# Mutating a nanobody against a phosphate ABC transporter substrate-binding protein

Target, a phosphate ABC transporter substrate-binding protein from Pseudomonadota: MATIASAGSIAVITGADGKGVGVSKDEIANIYLGNSSTYGNDITANPVDHSTGSATRKKFLKAVIGKSEQDFARHWSTRRFSGRGNPPKQLSGDSAVKRWVAENPDAIGYIDGKSMDKTVKLLLIIP

Starting nanobody (both chains are numbered sequentially): EVQLVESGGGLVQAGGSLRLSCVASGIILSESSLAWYRQPPGNERDWVATIFGSTITYADSVKGRFTVSRDNAKNTLYLQMNSLEPEDTATYYCWDYGSAIWGQGTLVTVSS

Computed backbone of the complex, before any changes:
Amino acid sequence: MATIASAGSIAVITGADGKGVGVSKDEIANIYLGNSSTYGNDITANPVDHSTGSATRKKFLKAVIGKSEQDFARHWSTRRFSGRGNPPKQLSGDSAVKRWVAENPDAIGYIDGKSMDKTVKLLLIIP
Amino acid sequence: EVQLVESGGGLVQAGGSLRLSCVASGIILSESSLAWYRQPPGNERDWVATIFGSTITYADSVKGRFTVSRDNAKNTLYLQMNSLEPEDTATYYCWDYGSAIWGQGTLVTVSS
């Protein structure tokens, strides 16, 4: 099984048996900000996140969304207060994210590029 | 900017072979991760194969029949498709994971 071992990269992933296709950075940002629940031609996207404080999360938020963890929390506090949804579910570590997306084909998640393996489908690499 | 241009599609009988090309500009293919996807008529795009560095992975439905290769001098990614089946009929797309750019696609029709 081939593994993507790029130090410092982020791999955006979904379930290997899902309908996921290649996705842009802007589409991913919109999904994690709650601005869209789909990508491509209406492929359902149920985002999962890492725990607050994780290095992977900080890198993802900065590179993809352009926000700190504090700004991201503020964004979702405003949306939740207005009844406009809930922030993505948080999971603890790359293994938990991989397991979740493997078991939930509509889920979309992100991991360190070094954690990529054949149990999940790659959608985008963020260098 | 990044462009990917697929070619080599056409009509082929079941059991036949085709080689698709994806010519890249604006990226260095040997330093990039790319994929082949396909979109059957009336359906969504399906993943076919990924190349990341020297590592290549395939969808189960094409393993043993399809082979990805590249020519770095021509900045071209190839998909050799053998033992084609009617279910392989689709528009085939090249995708660059880093820039999130699709090619225009090339149509492959496999007749029974």

Changes in binding reflect how a structure prediction model judges each variant, so structures and outcomes alike are computed, not measured.

## W95T

W95T falls far behind the starting design, our first baseline, in the prediction. In CDR3, W95 rests against target G22 and V23, and with threonine the complex cannot be modelled reliably. A small side chain probably cannot replace the broad indole ring.

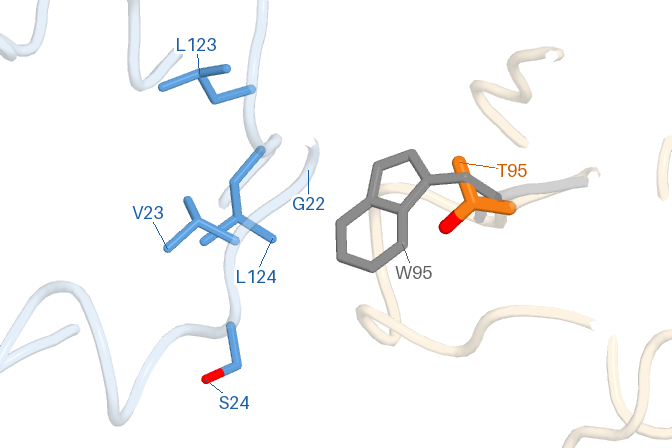
W95T laid onto the earlier pose near target G22, V23 and L123, with the old side chain gray, the new one orange and the target blue. These views use one predicted model apiece and draw its polar contacts as dashes; the discussion ignores those that don't recur across predictions.

## T57F

T57F is predicted to boost binding and becomes the baseline. The CDR2 threonine has no consistent partner, whereas phenylalanine reaches target M116, D117 and K118. The ring likely gains by covering methionine and the nonpolar parts of the charged residues, although framework W102 loses its contact with target G22.

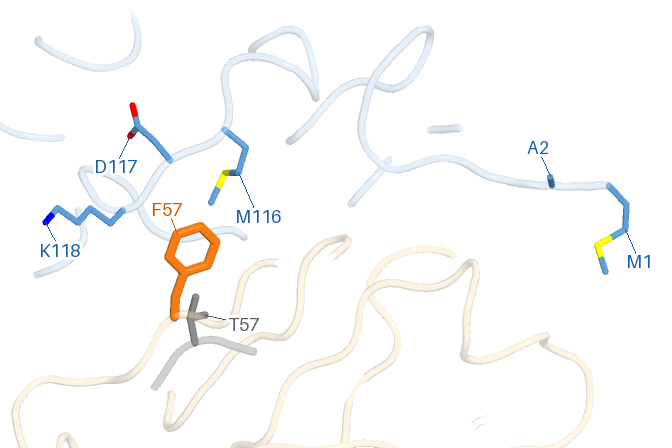
T57F beside target M116, D117 and K118.

## F52L and Y97H

Together, F52L and Y97H outperform the baseline in silico, and both are carried forward. In CDR2, F52 touches target A5, G113, M116, L122 and I125, while leucine keeps only A5 and M116. In CDR3, histidine preserves tyrosine's contacts along the target's L122–I125 strand, including a backbone-to-backbone hydrogen bond with I125, and adds a hydrogen bond to the L122 backbone.

Binder W95 also gains a hydrogen bond to the target L123 backbone, and W102 returns to target G22. Better pairing with the strand may explain the gain, but this variant cannot separate the two mutations.

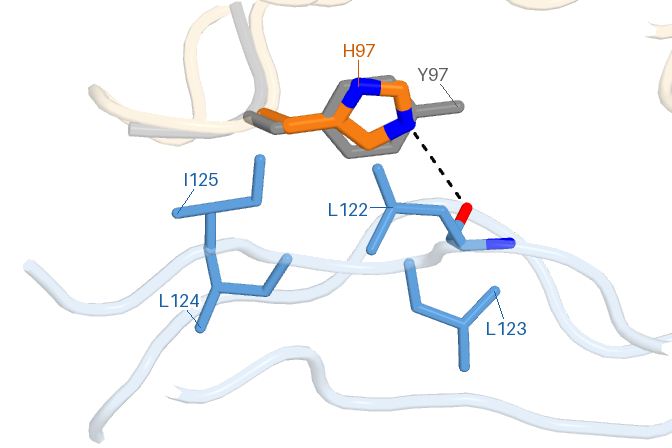
Y97H beside target L122–I125.

## S33D and F57Y

Combining S33D with F57Y is predicted to diminish binding sharply. S33, in CDR1, grazes target I4, L122 and I125, and F57 lies against target D117 and K118. The variant has no dependable modelled arrangement. A charge beside those hydrophobic residues could be costly, but the tyrosine may also contribute.

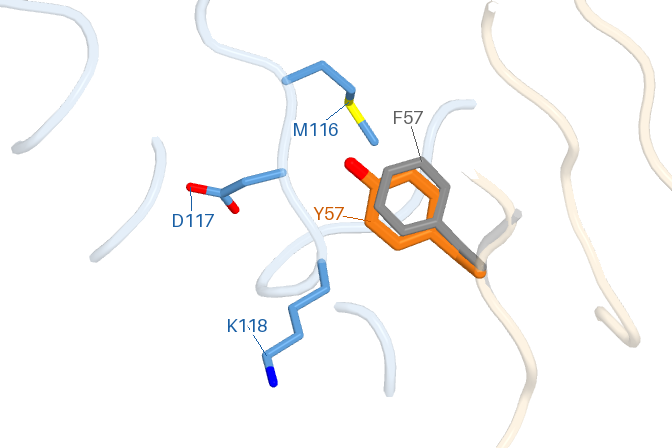
F57Y laid onto the earlier pose near target M116, D117 and K118.

## S33R

On its own, S33R underperforms badly in silico, leaving the nanobody's placement uncertain. Serine only brushes target I4, L122 and I125, and a long, charged arginine probably fits poorly beside this nonpolar patch.

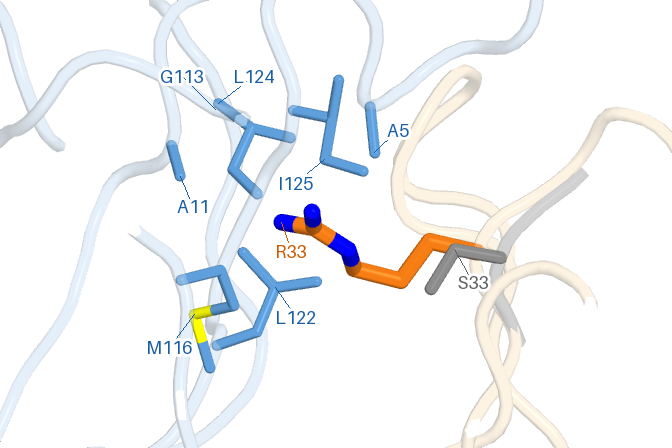
S33R laid onto the earlier pose near target M116, L122 and I125.

## S33G and F57Y

The pair S33G and F57Y comes out far behind in the prediction. Glycine trades serine's light hydrophobic contacts for a backbone hydrogen bond to target T3, Y57 keeps phenylalanine's partners, target D117 and K118, and binder L52 gains target L122. These contacts do not explain the drop, and either mutation could be responsible.

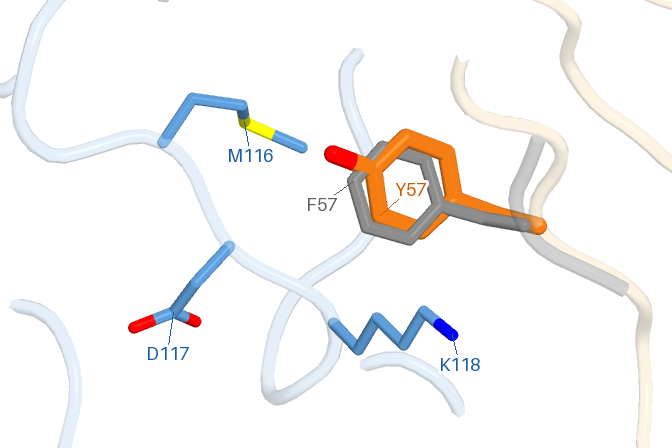
F57Y beside target M116, D117 and K118.

## S32H and L52F

S32H with L52F is predicted to weaken binding greatly. In the baseline, S32 of CDR1 skims target I4, and L52 meets target A5 and M116. Both replacements are larger, but with no trustworthy model of the complex, the cause is unclear.

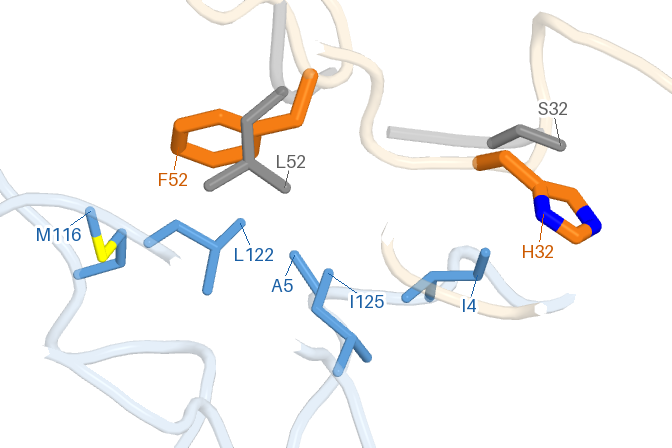
L52F and S32H laid onto the earlier pose near target I4, A5 and M116.

## H97A

H97A trails the baseline by a wide margin in silico, and no reliable binding mode emerges. Alanine removes the ring that lies along target L122–I125 and hydrogen-bonds to the L122 backbone. It could still pair with I125 through its own backbone, so the loss suggests that the side chain matters.

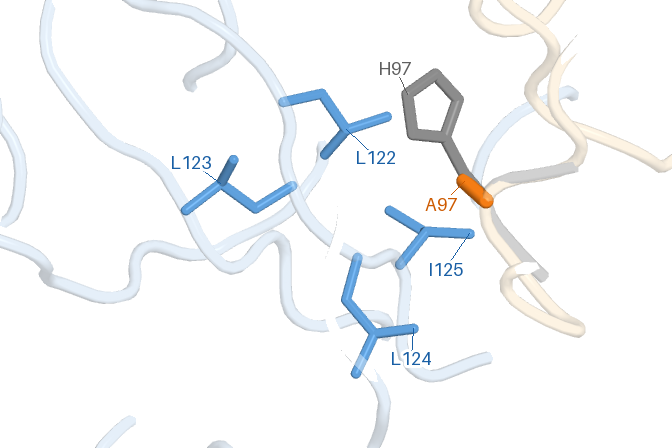
H97A beside target L122–I125.

## E31I and S33A

With E31I and S33A, predicted binding drops steeply. In CDR1, E31 lightly contacts target M1 and I4, and S33 lies near target I4, L122 and I125. Nonpolar replacements might seem suited to such neighbors, yet the complex becomes uncertain. The contacts offer no explanation, and neither mutation can be singled out.

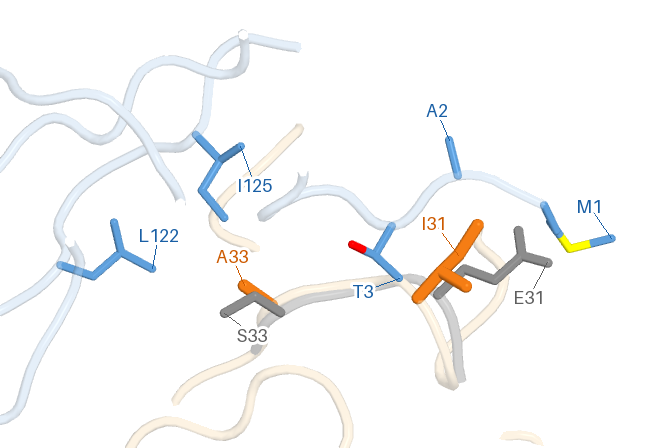
S33A and E31I laid onto the earlier pose near target M1, L122 and I125.

## F57T

Reverting with F57T puts the variant far behind in the prediction. The ring's contact with target D117 and K118 disappears, and the nanobody docks differently, with T57 just grazing target G53. Phenylalanine appears to help hold this baseline in place.

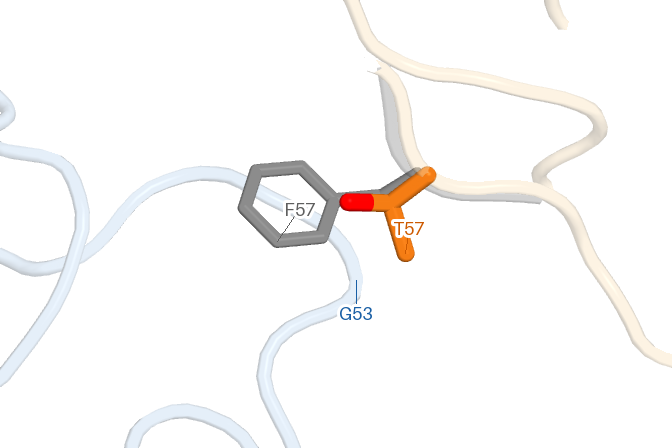
F57T near target G53, with the old binder laid onto the new pose.

## F57N

F57N also underperforms heavily in silico. The nanobody again shifts, and asparagine exchanges target D117 and K118 for hydrogen bonds to target S51 and the T52 backbone, plus contact with G53. Hydrogen bonds in another pose do not seem to compensate for the lost ring.

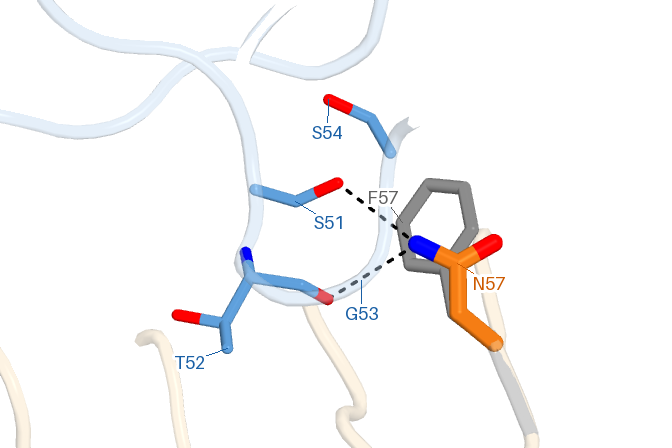
F57N near target S51, T52 and G53, with the old binder laid onto the new pose.

## S33G and G98Q

S33G paired with G98Q is predicted to diminish binding severely. G33 retains only a faint contact with target I4. In CDR3, G98 skims target I125, whereas glutamine reaches target P127, and binder L52 picks up target L122. Both variants containing S33G fare poorly, which casts suspicion on it without isolating it.

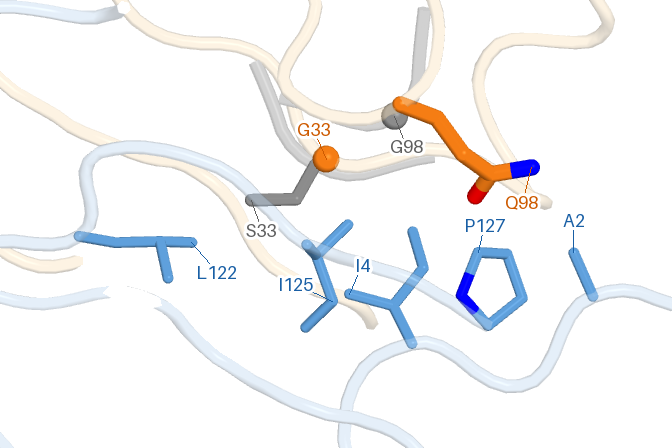
G98Q and S33G beside target I4, I125 and P127.

## L52F

L52F alone comes out about level in the prediction, so leucine stays. Phenylalanine adds target I4, G113, L122 and I125 to leucine's A5 and M116, and binder F57 gains target M116, yet the wider contact brings no clear benefit. This suggests that Y97H drove the earlier gain alongside F52L, and that S32H, alone or in combination, caused the loss alongside L52F.

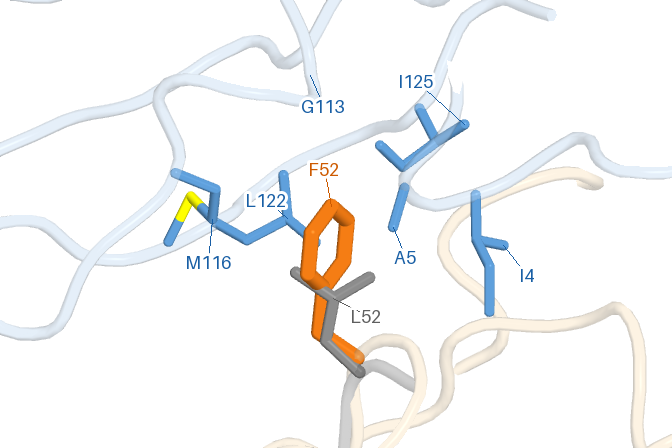
L52F beside target I4, A5, M116, L122 and I125.

## S33M

S33M lags far behind in silico and yields no credible docked structure. Methionine should suit serine's hydrophobic neighbors, target I4, L122 and I125. Since it fares poorly, as arginine does, limited room is a likelier explanation than charge alone.

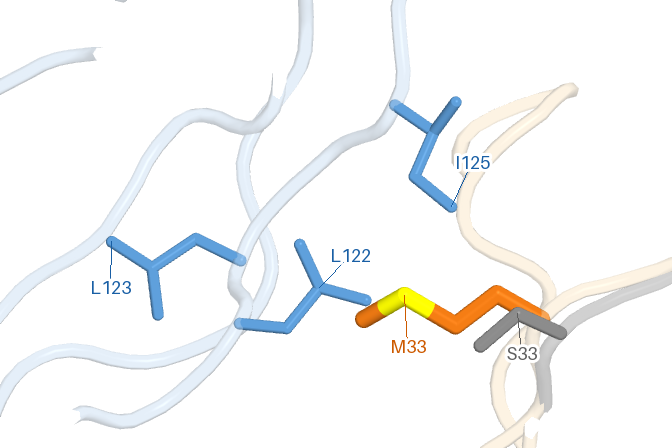
S33M laid onto the earlier pose near target L122, L123 and I125.

## F57L

A large loss of binding is predicted for F57L. Leucine is still hydrophobic, but the complex is no longer modelled with confidence. The surface at target D117 and K118 seems to favor phenylalanine's flat ring over a branched side chain.

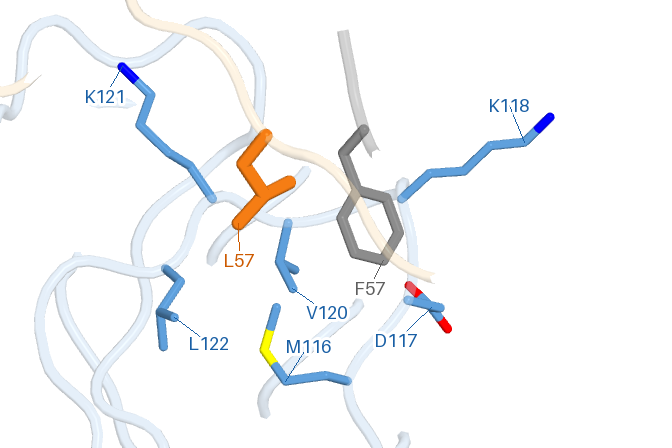
F57L beside target M116, D117 and K118.

## H97L

H97L comes out far behind in the prediction, with no well-defined placement. Leucine matches the hydrophobic character of target L122–I125 but cannot supply histidine's side-chain hydrogen bond. Taken with alanine and tyrosine, it suggests that this position benefits from a ring, preferably one that can bond to the target L122 backbone.

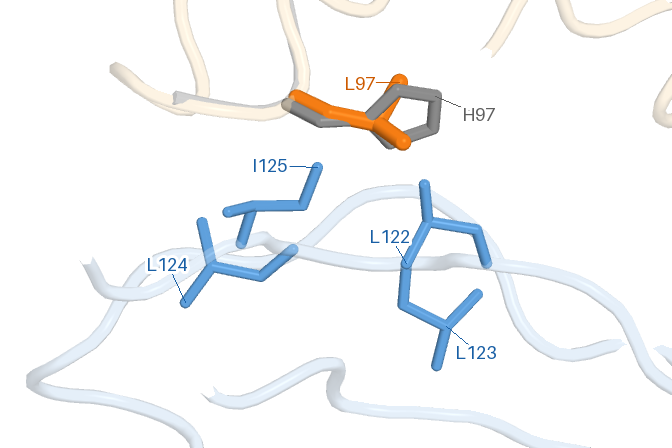
H97L laid onto the earlier pose near target L122–I125.

## G98I

G98I outperforms the baseline in silico and replaces it. Where glycine only brushes target I125, isoleucine nestles against target I4, I125 and P127. It probably fills an unused hydrophobic patch, and its branched side chain may also stiffen CDR3.

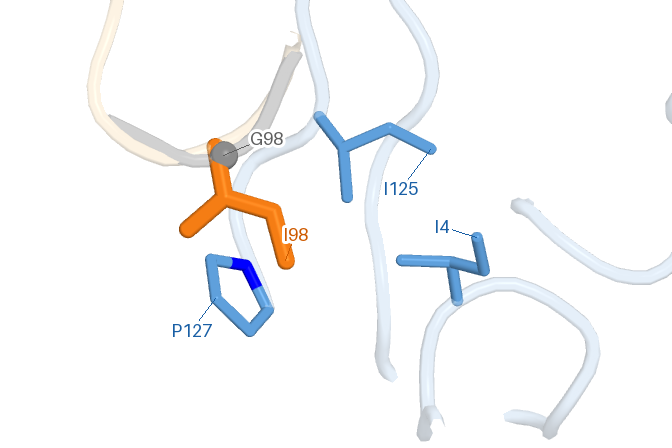
G98I beside target I4, I125 and P127.

## S32N

S32N leaves predicted binding essentially unchanged and is not kept. Like serine, asparagine only grazes target I4, so the interface gains nothing apparent.

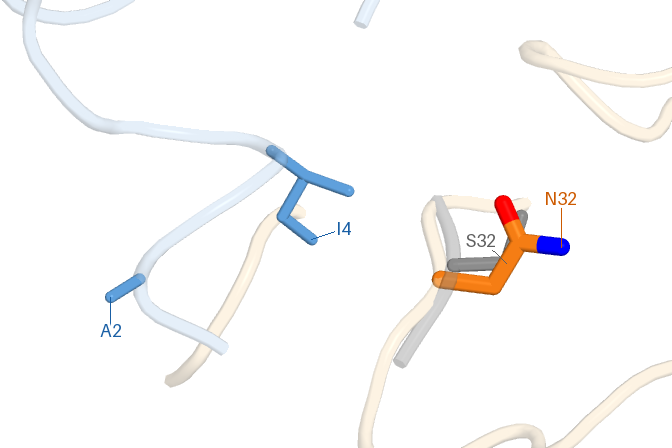
S32N beside target A2 and I4.

## S32F

S32F likewise performs on a par with the baseline in silico and is set aside. Even this large ring makes only glancing contact with target I4, while binder L52 gains target L122. On this baseline position 32 tolerates bulk, so size alone is a poor explanation for the earlier result with S32H.

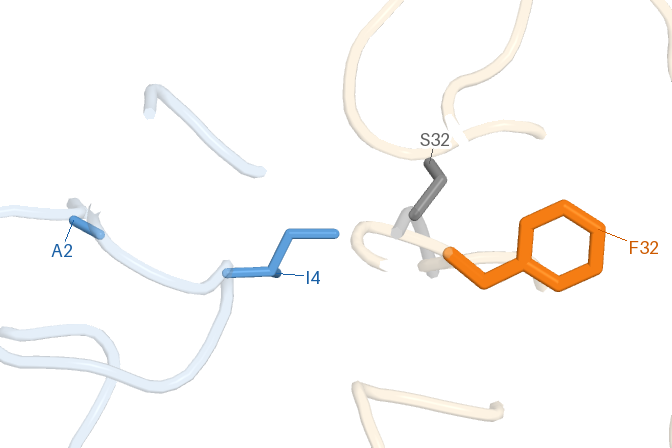
S32F beside target A2 and I4.

## The resulting design

The best design carries F52L, T57F, Y97H and G98I. It comes out far ahead of the starting nanobody in the prediction, with a confidently modelled interface.

Final sequence: EVQLVESGGGLVQAGGSLRLSCVASGIILSESSLAWYRQPPGNERDWVATILGSTIFYADSVKGRFTVSRDNAKNTLYLQMNSLEPEDTATYYCWDHISAIWGQGTLVTVSS

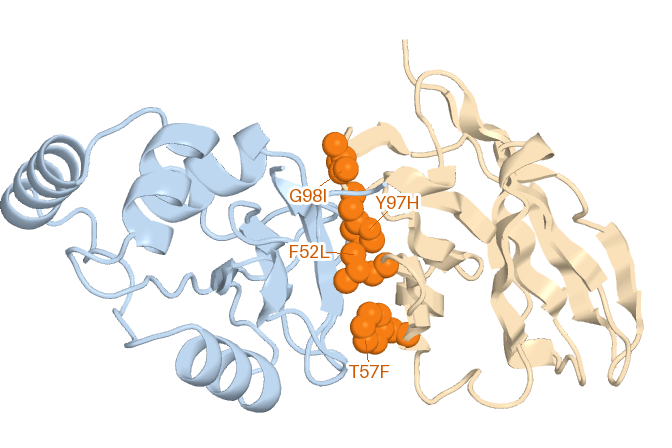
The final complex, with the target pale blue, the binder pale orange and side chains that differ from the start as orange spheres.

## What this target wants from a binder

The predictions favor a CDR3 that combines hydrophobic contact with hydrogen bonds to the target's L122–I125 strand. Binder H97 bonds to the backbone of target L122 and I125, W95 covers target G22 and V23 while bonding to the L123 backbone, and the nonpolar I98 sits against target I4, I125 and P127. In CDR2, they favor phenylalanine at 57, against target D117 and K118, and accept leucine or phenylalanine at 52, near target M116.

Framework Y37, W47 and W102 add contacts with target V21, K121 and G22, respectively, and binder D60 lies near the like-charged target D17, but none of these positions is varied here.

The predictions disfavor threonine at binder position 95, alanine or leucine at 97, and threonine, asparagine or leucine at 57. Serine is the safest choice at 33, where long side chains fare poorly alone and other replacements fare poorly in pairs. Extra contacts, as with phenylalanine at 52, do not by themselves ensure stronger predicted binding.